# Design review: a minibinder for a MarR family regulator

The target was a bacterial MarR family transcriptional regulator.

Target sequence: MKNAKQSRCVIGIKGQTPDPDYPVDIWFDSLKSVANVLSKENQELLKVIAEQQPQSVTELAALTGRAVSNVSRTLKTLGKYSLVEMQSTKTMLRPTVIHQEFLVVVNNDK

Starting binder sequence: GVLYESKNGYLIILRVKEDGKRYIQVFEREGDEYVLRDEFLVFYLDVNPEKKSFYAIALTDAGPPAELTLKDGQIVMRIRLNN

Backbone model:
């Protein structure tokens, strides 16, 4: 990430009243879902993508010592939440990280 | 002790458990009972009683340490990958 002041991703919890001071970028079903998707392991994967800029899923698997199928499955989950984008080339799919800061807003029912 | 209580039964307390560690617990009232919704292990806590707010560095069950802020009954949790 070249700009240390990168855009912040605002995460909201579905079913809660939106706060106009925190426009939500991504909705999750629960705080538990956020913790599971942004687990320590998945945050480490996102860091490797951002810092080492692998050119393919195969390269990312090699950098992390994980099976390609395991990494591919994790990337599908992260892509579902727009935490990773996959860029097609003629021969490869390259993962990129969209956000490196997340703000999870938990509203009361007021 | 009680950190925040809303008229609608939203309750946030600071609890010291038997292990000697401090936890921020978030409860929601259901009928005659308070049900625990969230729990955070506190590493650092700064409370402003006049503004009914707090700043904490805390941990969820499955996640890394996060910054928690309470203001106007709203908890905001900030997660940073590179700091």
């Amino acid at each position: 990430m070249k700009n240390a002041k990168q855009s912040r991703c605002v995460i909201g919890i579905k079913g809660q009243t939106p706060d106009p001071d925190y426009p939500v970028d991504i909705w999750f079903d629960s705080l538990k879902s956020v913790a599971n998707v942004l687990s320590k392991e998945n945050q480490e994967l996102l860091k490797v993508i951002a810092e080492q800029q692998p050119q393919s899923v195969t390269e990312l698997a090699a950098l992390t010592g994980r099976a390609v199928s395991n990494v591919s499955r994790t990337l599908k989950t992260l892509g579902k939440y727009s935490l990773v984008e996959m860029q097609s080339t003629k021969t490869m799919l390259r993962p990129t990280v969209i956000h490196q800061e997340f703000l999870v807003v938990v509203n009361n029912d007021k | 002790g009680v950190l925040y209580e809303s008229k609608n039964g939203y309750l946030i307390i600071l609890r010291v458990k038997e292990d000697g560690k401090r936890y921020i617990q978030v409860f929601e009232r259901e009928g005659d009972e308070y049900v625990l919704r969230d729990e955070f292990l506190v590493f650092y806590l700064d409370v402003n009683p006049e503004k009914k707010s707090f700043y904490a560095i805390a941990l969820t069950d499955a996640g890394p340490p996060a910054e928690l802020t309470l203001k106007d009954g709203q908890i905001v949790m900030r997660i940073r990958l590179n700091n």

All structures and binding outcomes here were computed, and none was measured in an experiment.

## 1. I79R

Binder I79, in strand 7, made a backbone hydrogen bond with target F102 and packed against it. In the prediction, mutating it to arginine seemed to hurt binding. The variant could not be placed on the target with confidence. A long, charged side chain probably suited the aromatic surface poorly, and the starting sequence remained the working design.

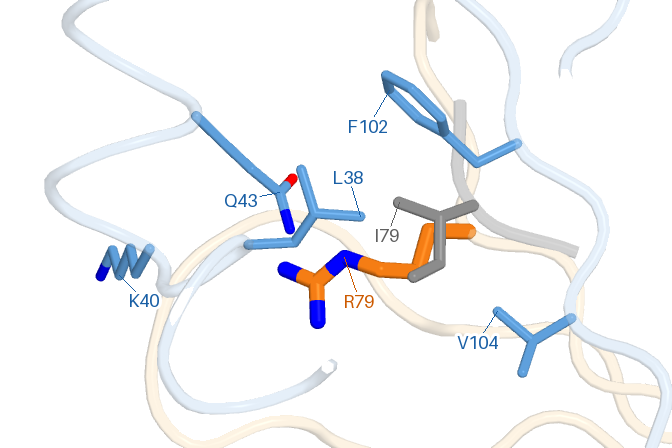
I79R laid onto the earlier pose near target K40, Q43, F102 and V104, with the old side chain gray, the new one orange and target residues blue. Dashes in these pictures mark polar contacts in a single prediction; the discussion ignores those that don't recur across predictions.

## 2. Y4I

Y4, in binder strand 1, had no consistent contact with the target. Introducing Y4I decreased the predicted affinity, and the mutation was dropped. No reliable pose emerged, and the contacts did not explain the loss, though the tyrosine may have supported the binder's own fold.

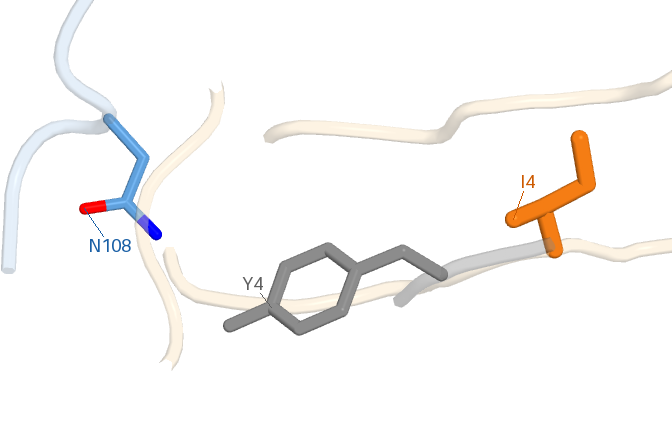
Y4I laid onto the earlier pose, with target N108.

## 3. R80G

R80, in binder strand 7, lay against target E101 and formed a salt bridge with it. Carrying R80G, the binder was predicted to bind worse than the working design, which was kept. The variant's placement was uncertain. Glycine removed the charged side chain and tends to loosen β-strands, and either effect could have contributed.

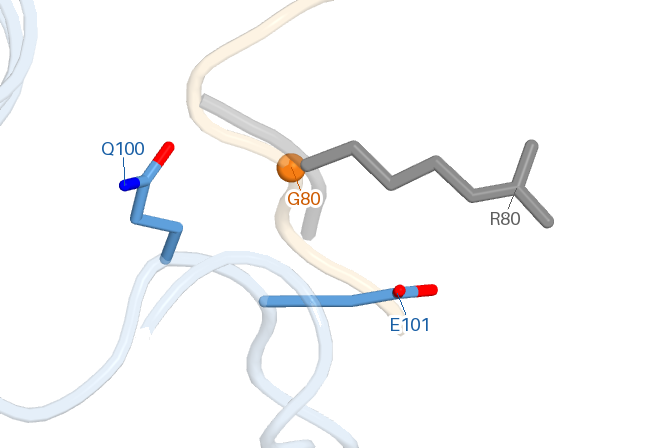
R80G beside target Q100 and E101.

## 4. D61E

D61 sat in a binder loop without a steady partner on the target. With D61E, predicted binding improved, and this variant became the working design.

E61 only grazed target K32. Elsewhere, binder Y10, P64 and I75 gained packing against target D109, K40 and V106, respectively. The extra methylene may have brought the negative charge nearer the lysine, although so light a contact was hardly a full explanation.

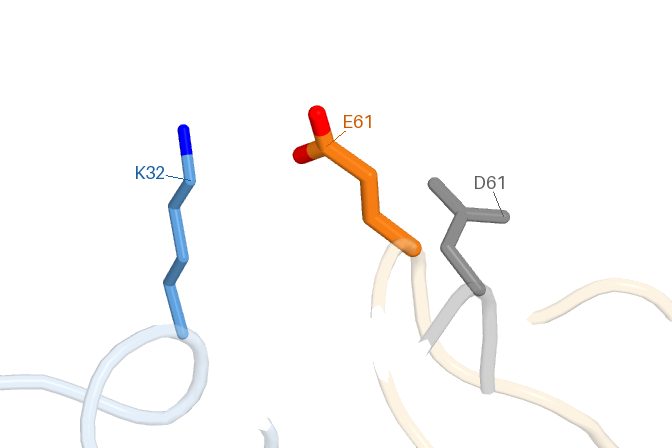
D61E beside target K32.

## 5. S6H

In the working design, S6 of strand 1 hydrogen-bonded to target D109. S6H rendered the binder far less potent in its predicted binding and was set aside. The model gave no dependable arrangement of the complex. A bulky imidazole ring probably could not occupy the space or match the bonding geometry of the small hydroxyl.

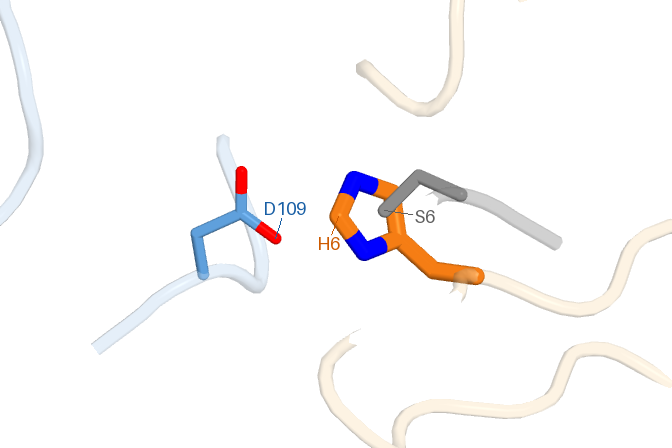
S6H beside target D109.

## 6. D72L

Binder D72, in a loop just before strand 7, made no lasting target contact. Leucine here seemed to hurt predicted binding badly, so aspartate stayed. With no trustworthy pose, the contacts offered no explanation. Aspartate often stabilizes tight turns, and losing it may have disturbed the lead into the strand that paired with the target.

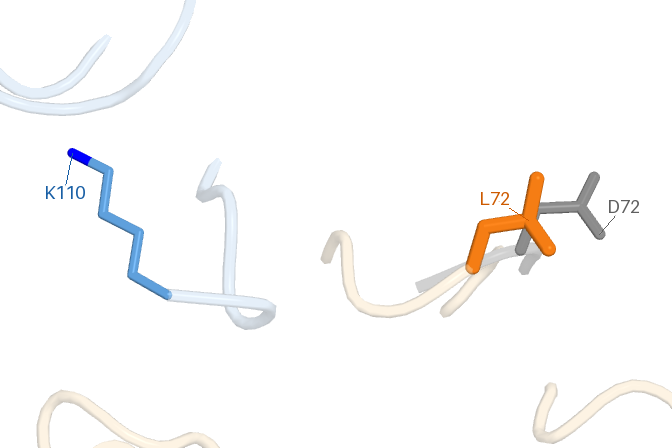
D72L near target K110.

## 7. D72Q and I75N

This variant combined D72Q, in the same loop, with I75N in strand 7. Binder I75 had packed against target V106 and shared a backbone hydrogen bond with it. Introducing the pair sharply decreased the computed affinity, and neither mutation was retained.

The complex could not be modelled reliably. Asparagine is polar and a poor strand former, while glutamine, like leucine, may have failed to support the turn. Their effects could not be separated.

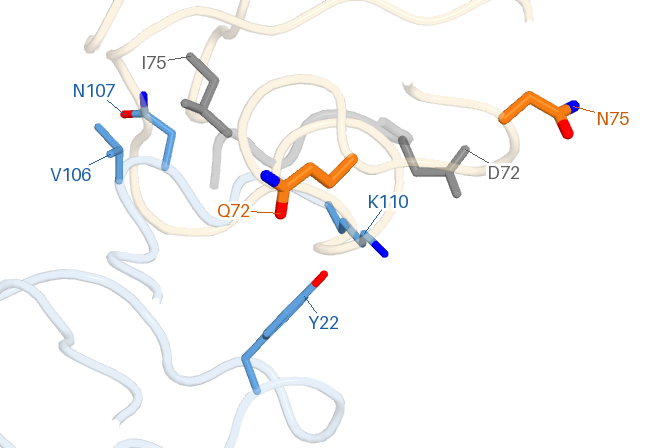
I75N and D72Q laid onto the earlier pose, with target Y22, V106, N107 and K110.

## 8. M77Y and L81I

Binder M77, in strand 7, rested on target V104 and paired with its backbone. L81, in the following loop, nestled against target Q43, L46, Q100 and F102 and made a backbone hydrogen bond with Q100. Carrying M77Y and L81I, the binder was predicted to bind far worse than the working design, and both were discarded.

No convincing pose was obtained. Tyrosine may have been too bulky, or isoleucine's branch close to the backbone may have fitted the leucine's site poorly.

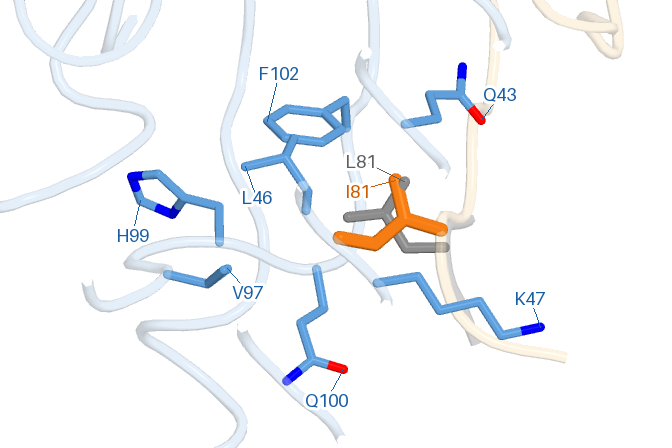
L81I among target Q43, L46, V97, Q100 and F102.

## 9. M77I and N82F

Here binder M77, the partner of target V104, became isoleucine, and loop residue N82, which hydrogen-bonded to target Q100, became phenylalanine. With M77I and N82F, predicted binding improved greatly, and both entered the working design.

I77 kept the backbone bond to V104 without the side-chain packing, while F82 lay against target A50, V97 and Q100. The pose shifted: binder Y4 and S6 engaged target N108, S6 and Y10 left target D109, and binder D38 left target L31. Isoleucine's preference for strands and phenylalanine's cover of a largely nonpolar patch were both plausible causes, but this variant alone could not divide the credit.

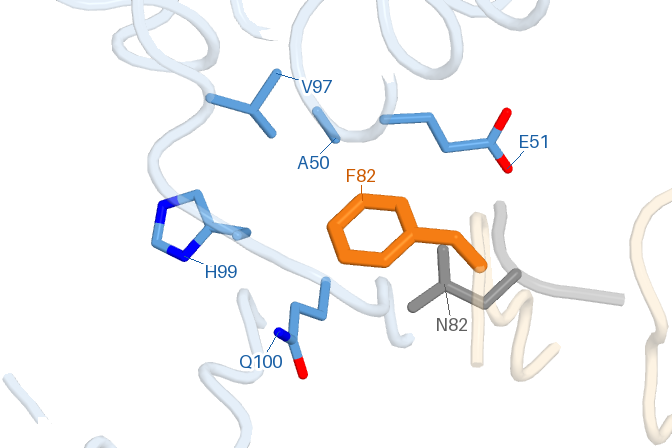
N82F near target A50, V97 and Q100.

## 10. I77M

Binder I77, bonded through its backbone to target V104, was returned to methionine while F82 stayed. I77M rendered the binder much less potent in modelled binding, so isoleucine was kept.

Methionine held the backbone bond and regained packing on V104, but the pose moved and binder Y4 and S6 lost target N108. This isolated a substantial role for I77, at least alongside F82. A β-branched residue that steadied the strand was probably worth more than the added contact of a flexible one.

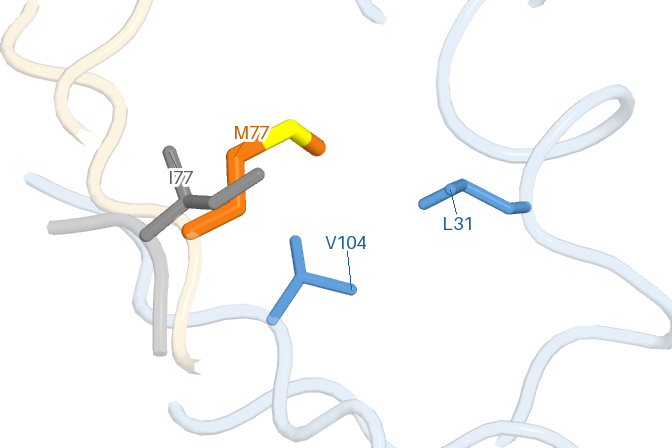
I77M near target L31 and V104.

## 11. Q74R

Q74, in binder strand 7, hydrogen-bonded to target D19 and N107 and packed against Y22 and V105. Arginine at this position seemed to hurt computed binding severely and was not adopted.

R74 formed a salt bridge with D19 but gave up the other partners. Binder N8, Y10 and T60 also lost hydrogen bonds to the target. Glutamine's amide, able to both donate and accept hydrogen bonds, apparently fitted this site better than a longer, charged group.

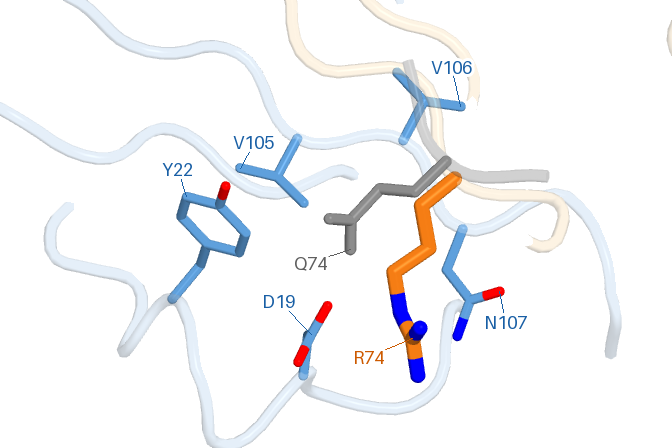
Q74R among target D19, Y22, V105 and N107.

## 12. R37H

R37, in binder strand 4, lay against target L31 and K32. Introducing R37H greatly decreased the expected affinity, leaving the working design as it was.

H37 made no persistent target contact, and hydrogen bonds from binder Y4 and K7 to target N108, and from binder N8 to target N107, disappeared. Arginine had probably served through its reach and long aliphatic stem, which histidine lacked.

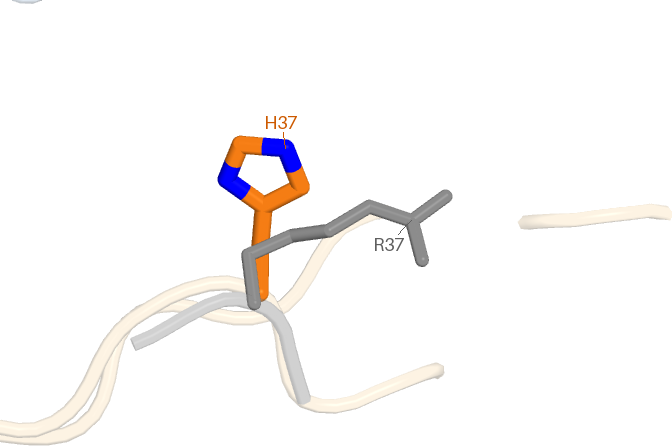
R37H with the old binder laid onto the new pose and no target residue close enough to be drawn.

## 13. R78I

Binder R78, in strand 7, formed a salt bridge with target E101 and touched L103, while sitting near the like charge of target R8. Carrying R78I, the binder was predicted to bind much worse than the working design, so arginine stayed.

I78 packed against E101 and L103, and binder R80 took up a salt bridge with E101, but binder Y4, S6 and K7 lost contacts with target N108. The charge pair at position 78 appeared to outweigh any repulsion from R8.

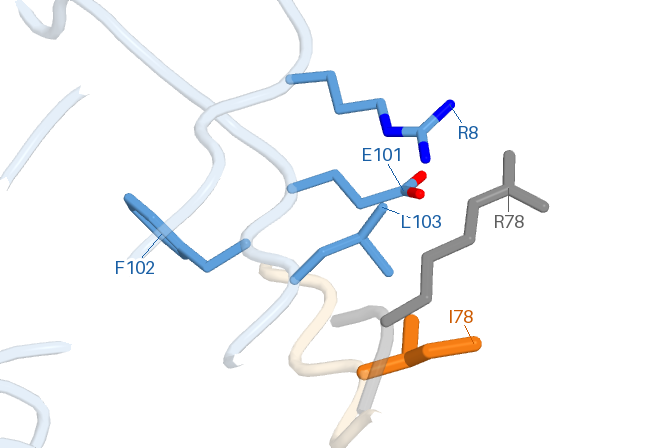
R78I near target R8, E101 and L103.

## 14. E28D

E28, in binder strand 3, leaned on target L31 and hydrogen-bonded to the backbone of K32. With E28D, predicted binding suffered heavily, and the mutation was rejected.

D28 had no stable hold on the target, and the pose shifted, costing contacts with target N108. Because the charge was unchanged, the likely cause was length: aspartate is shorter by a methylene.

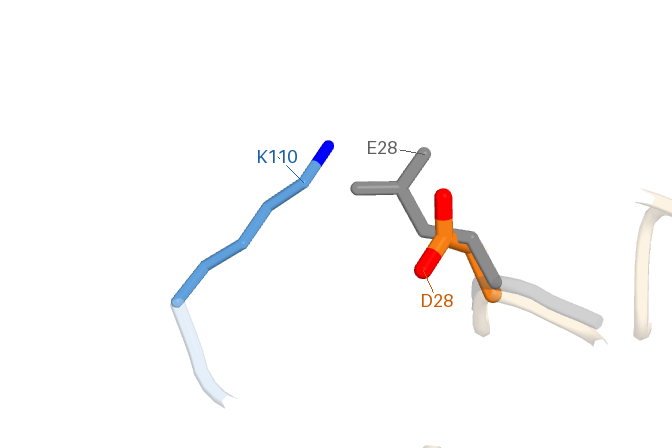
E28D with the old binder laid onto the new pose, showing target K110.

## 15. E28W and I75L

Binder E28, the partner of target L31 and K32, became tryptophan, while I75, paired with the backbone of target V106, became leucine. Together they rendered the binder far less potent in predicted binding, and neither was carried forward.

W28 packed against target Q16 and V106 instead, and binder Y10 lost its hydrogen bond to Q16. L75 preserved the backbone pairing. Losing glutamate's bond to K32 would fit both this result and E28D, but a cost from leucine could not be excluded.

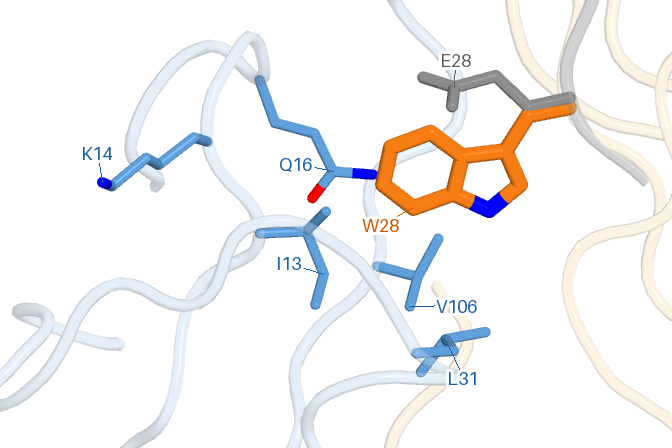
E28W with the old binder laid onto the new pose, near target Q16, L31 and V106.

## 16. R37P

Binder R37, which contacted target L31 and K32 from strand 4, was changed to proline. The mutation seemed to do great harm to modelled binding and was dropped.

P37 still touched L31 but not K32. Binder T60 lost its hydrogen bond to target Q43, and binder F82 exchanged target V97 for E51. As with histidine, shorter reach was a likely factor, and proline's missing backbone NH may also have disrupted the strand.

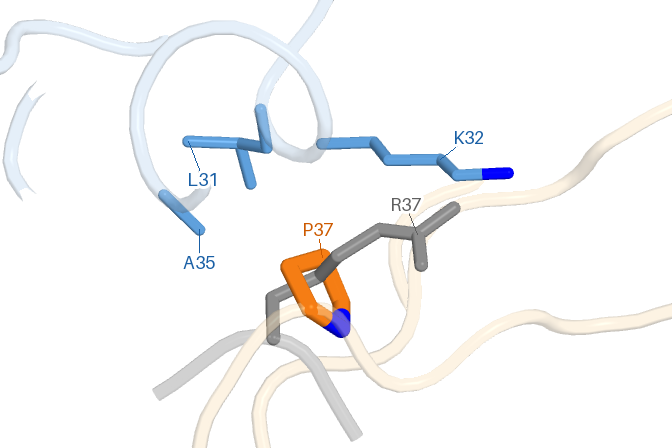
R37P near target L31, K32 and A35.

## 17. P64L

P64, in binder strand 6, only brushed target Q43 in the working design. Introducing P64L increased the predicted affinity, and the mutation was kept.

L64 packed against target Q43 and K47, a helical turn apart. Binder R37, T60 and I75 gained packing on target A35, Q43 and V106, respectively, while binder L81 lost Q43. Leucine probably reached the nonpolar stems of the glutamine and lysine, and may also have suited the strand better than proline.

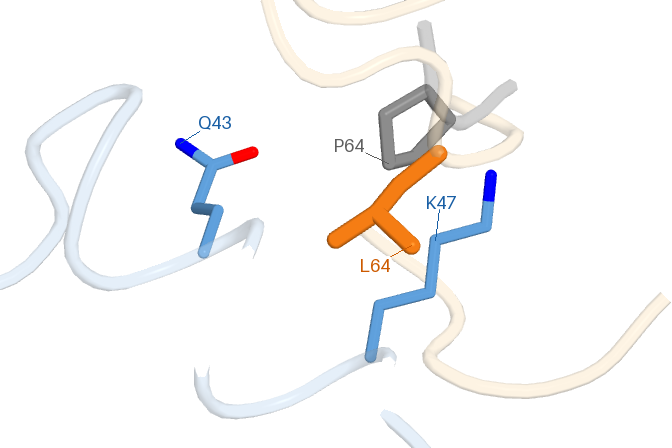
P64L beside target Q43 and K47.

## The best design

The best design carried D61E, P64L, M77I and N82F. Its predicted binding ranked far above that of the start, and its interface was modelled with confidence.

Final binder sequence: GVLYESKNGYLIILRVKEDGKRYIQVFEREGDEYVLRDEFLVFYLDVNPEKKSFYAIALTEAGLPAELTLKDGQIVIRIRLFN

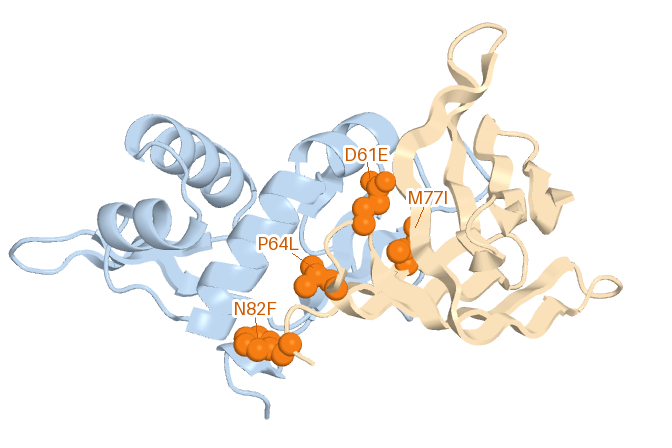
The whole final complex, with the target pale blue, the binder pale orange and the side chains that differ from the start as orange spheres.

## What the predictions favored

The core of the interface was binder strand 7 paired with a target strand. Binder G73, I75, I77, I79 and L81 made backbone hydrogen bonds to target N108, V106, V104, F102 and Q100, respectively. The predictions favored β-branched hydrophobic residues along this strand, most clearly isoleucine at 77 and 79. Between these backbone anchors, they favored glutamine at 74 for target D19 and N107, and arginines at 78 and 80 beside target E101.

Around that core, the best design placed leucine at 64 against target Q43 and K47, leucine at 81 against V97 and F102, and phenylalanine at 82 against A50 and Q100, although the last two were never assessed in isolation. The target surface around L31 and K32 favored long side chains, with glutamate at binder position 28 and arginine at 37. Glutamate was also preferred to aspartate at 61.

The predictions disfavored shortening E28 or R37, enlarging S6, and placing glycine at 80 or proline at 37 within strands. They also penalized replacing Y4 or D72, even when these had no steady target contact. A new local contact was not enough: arginine at 74 and methionine at 77 each gained one, yet both cost contacts elsewhere and were predicted to bind far worse.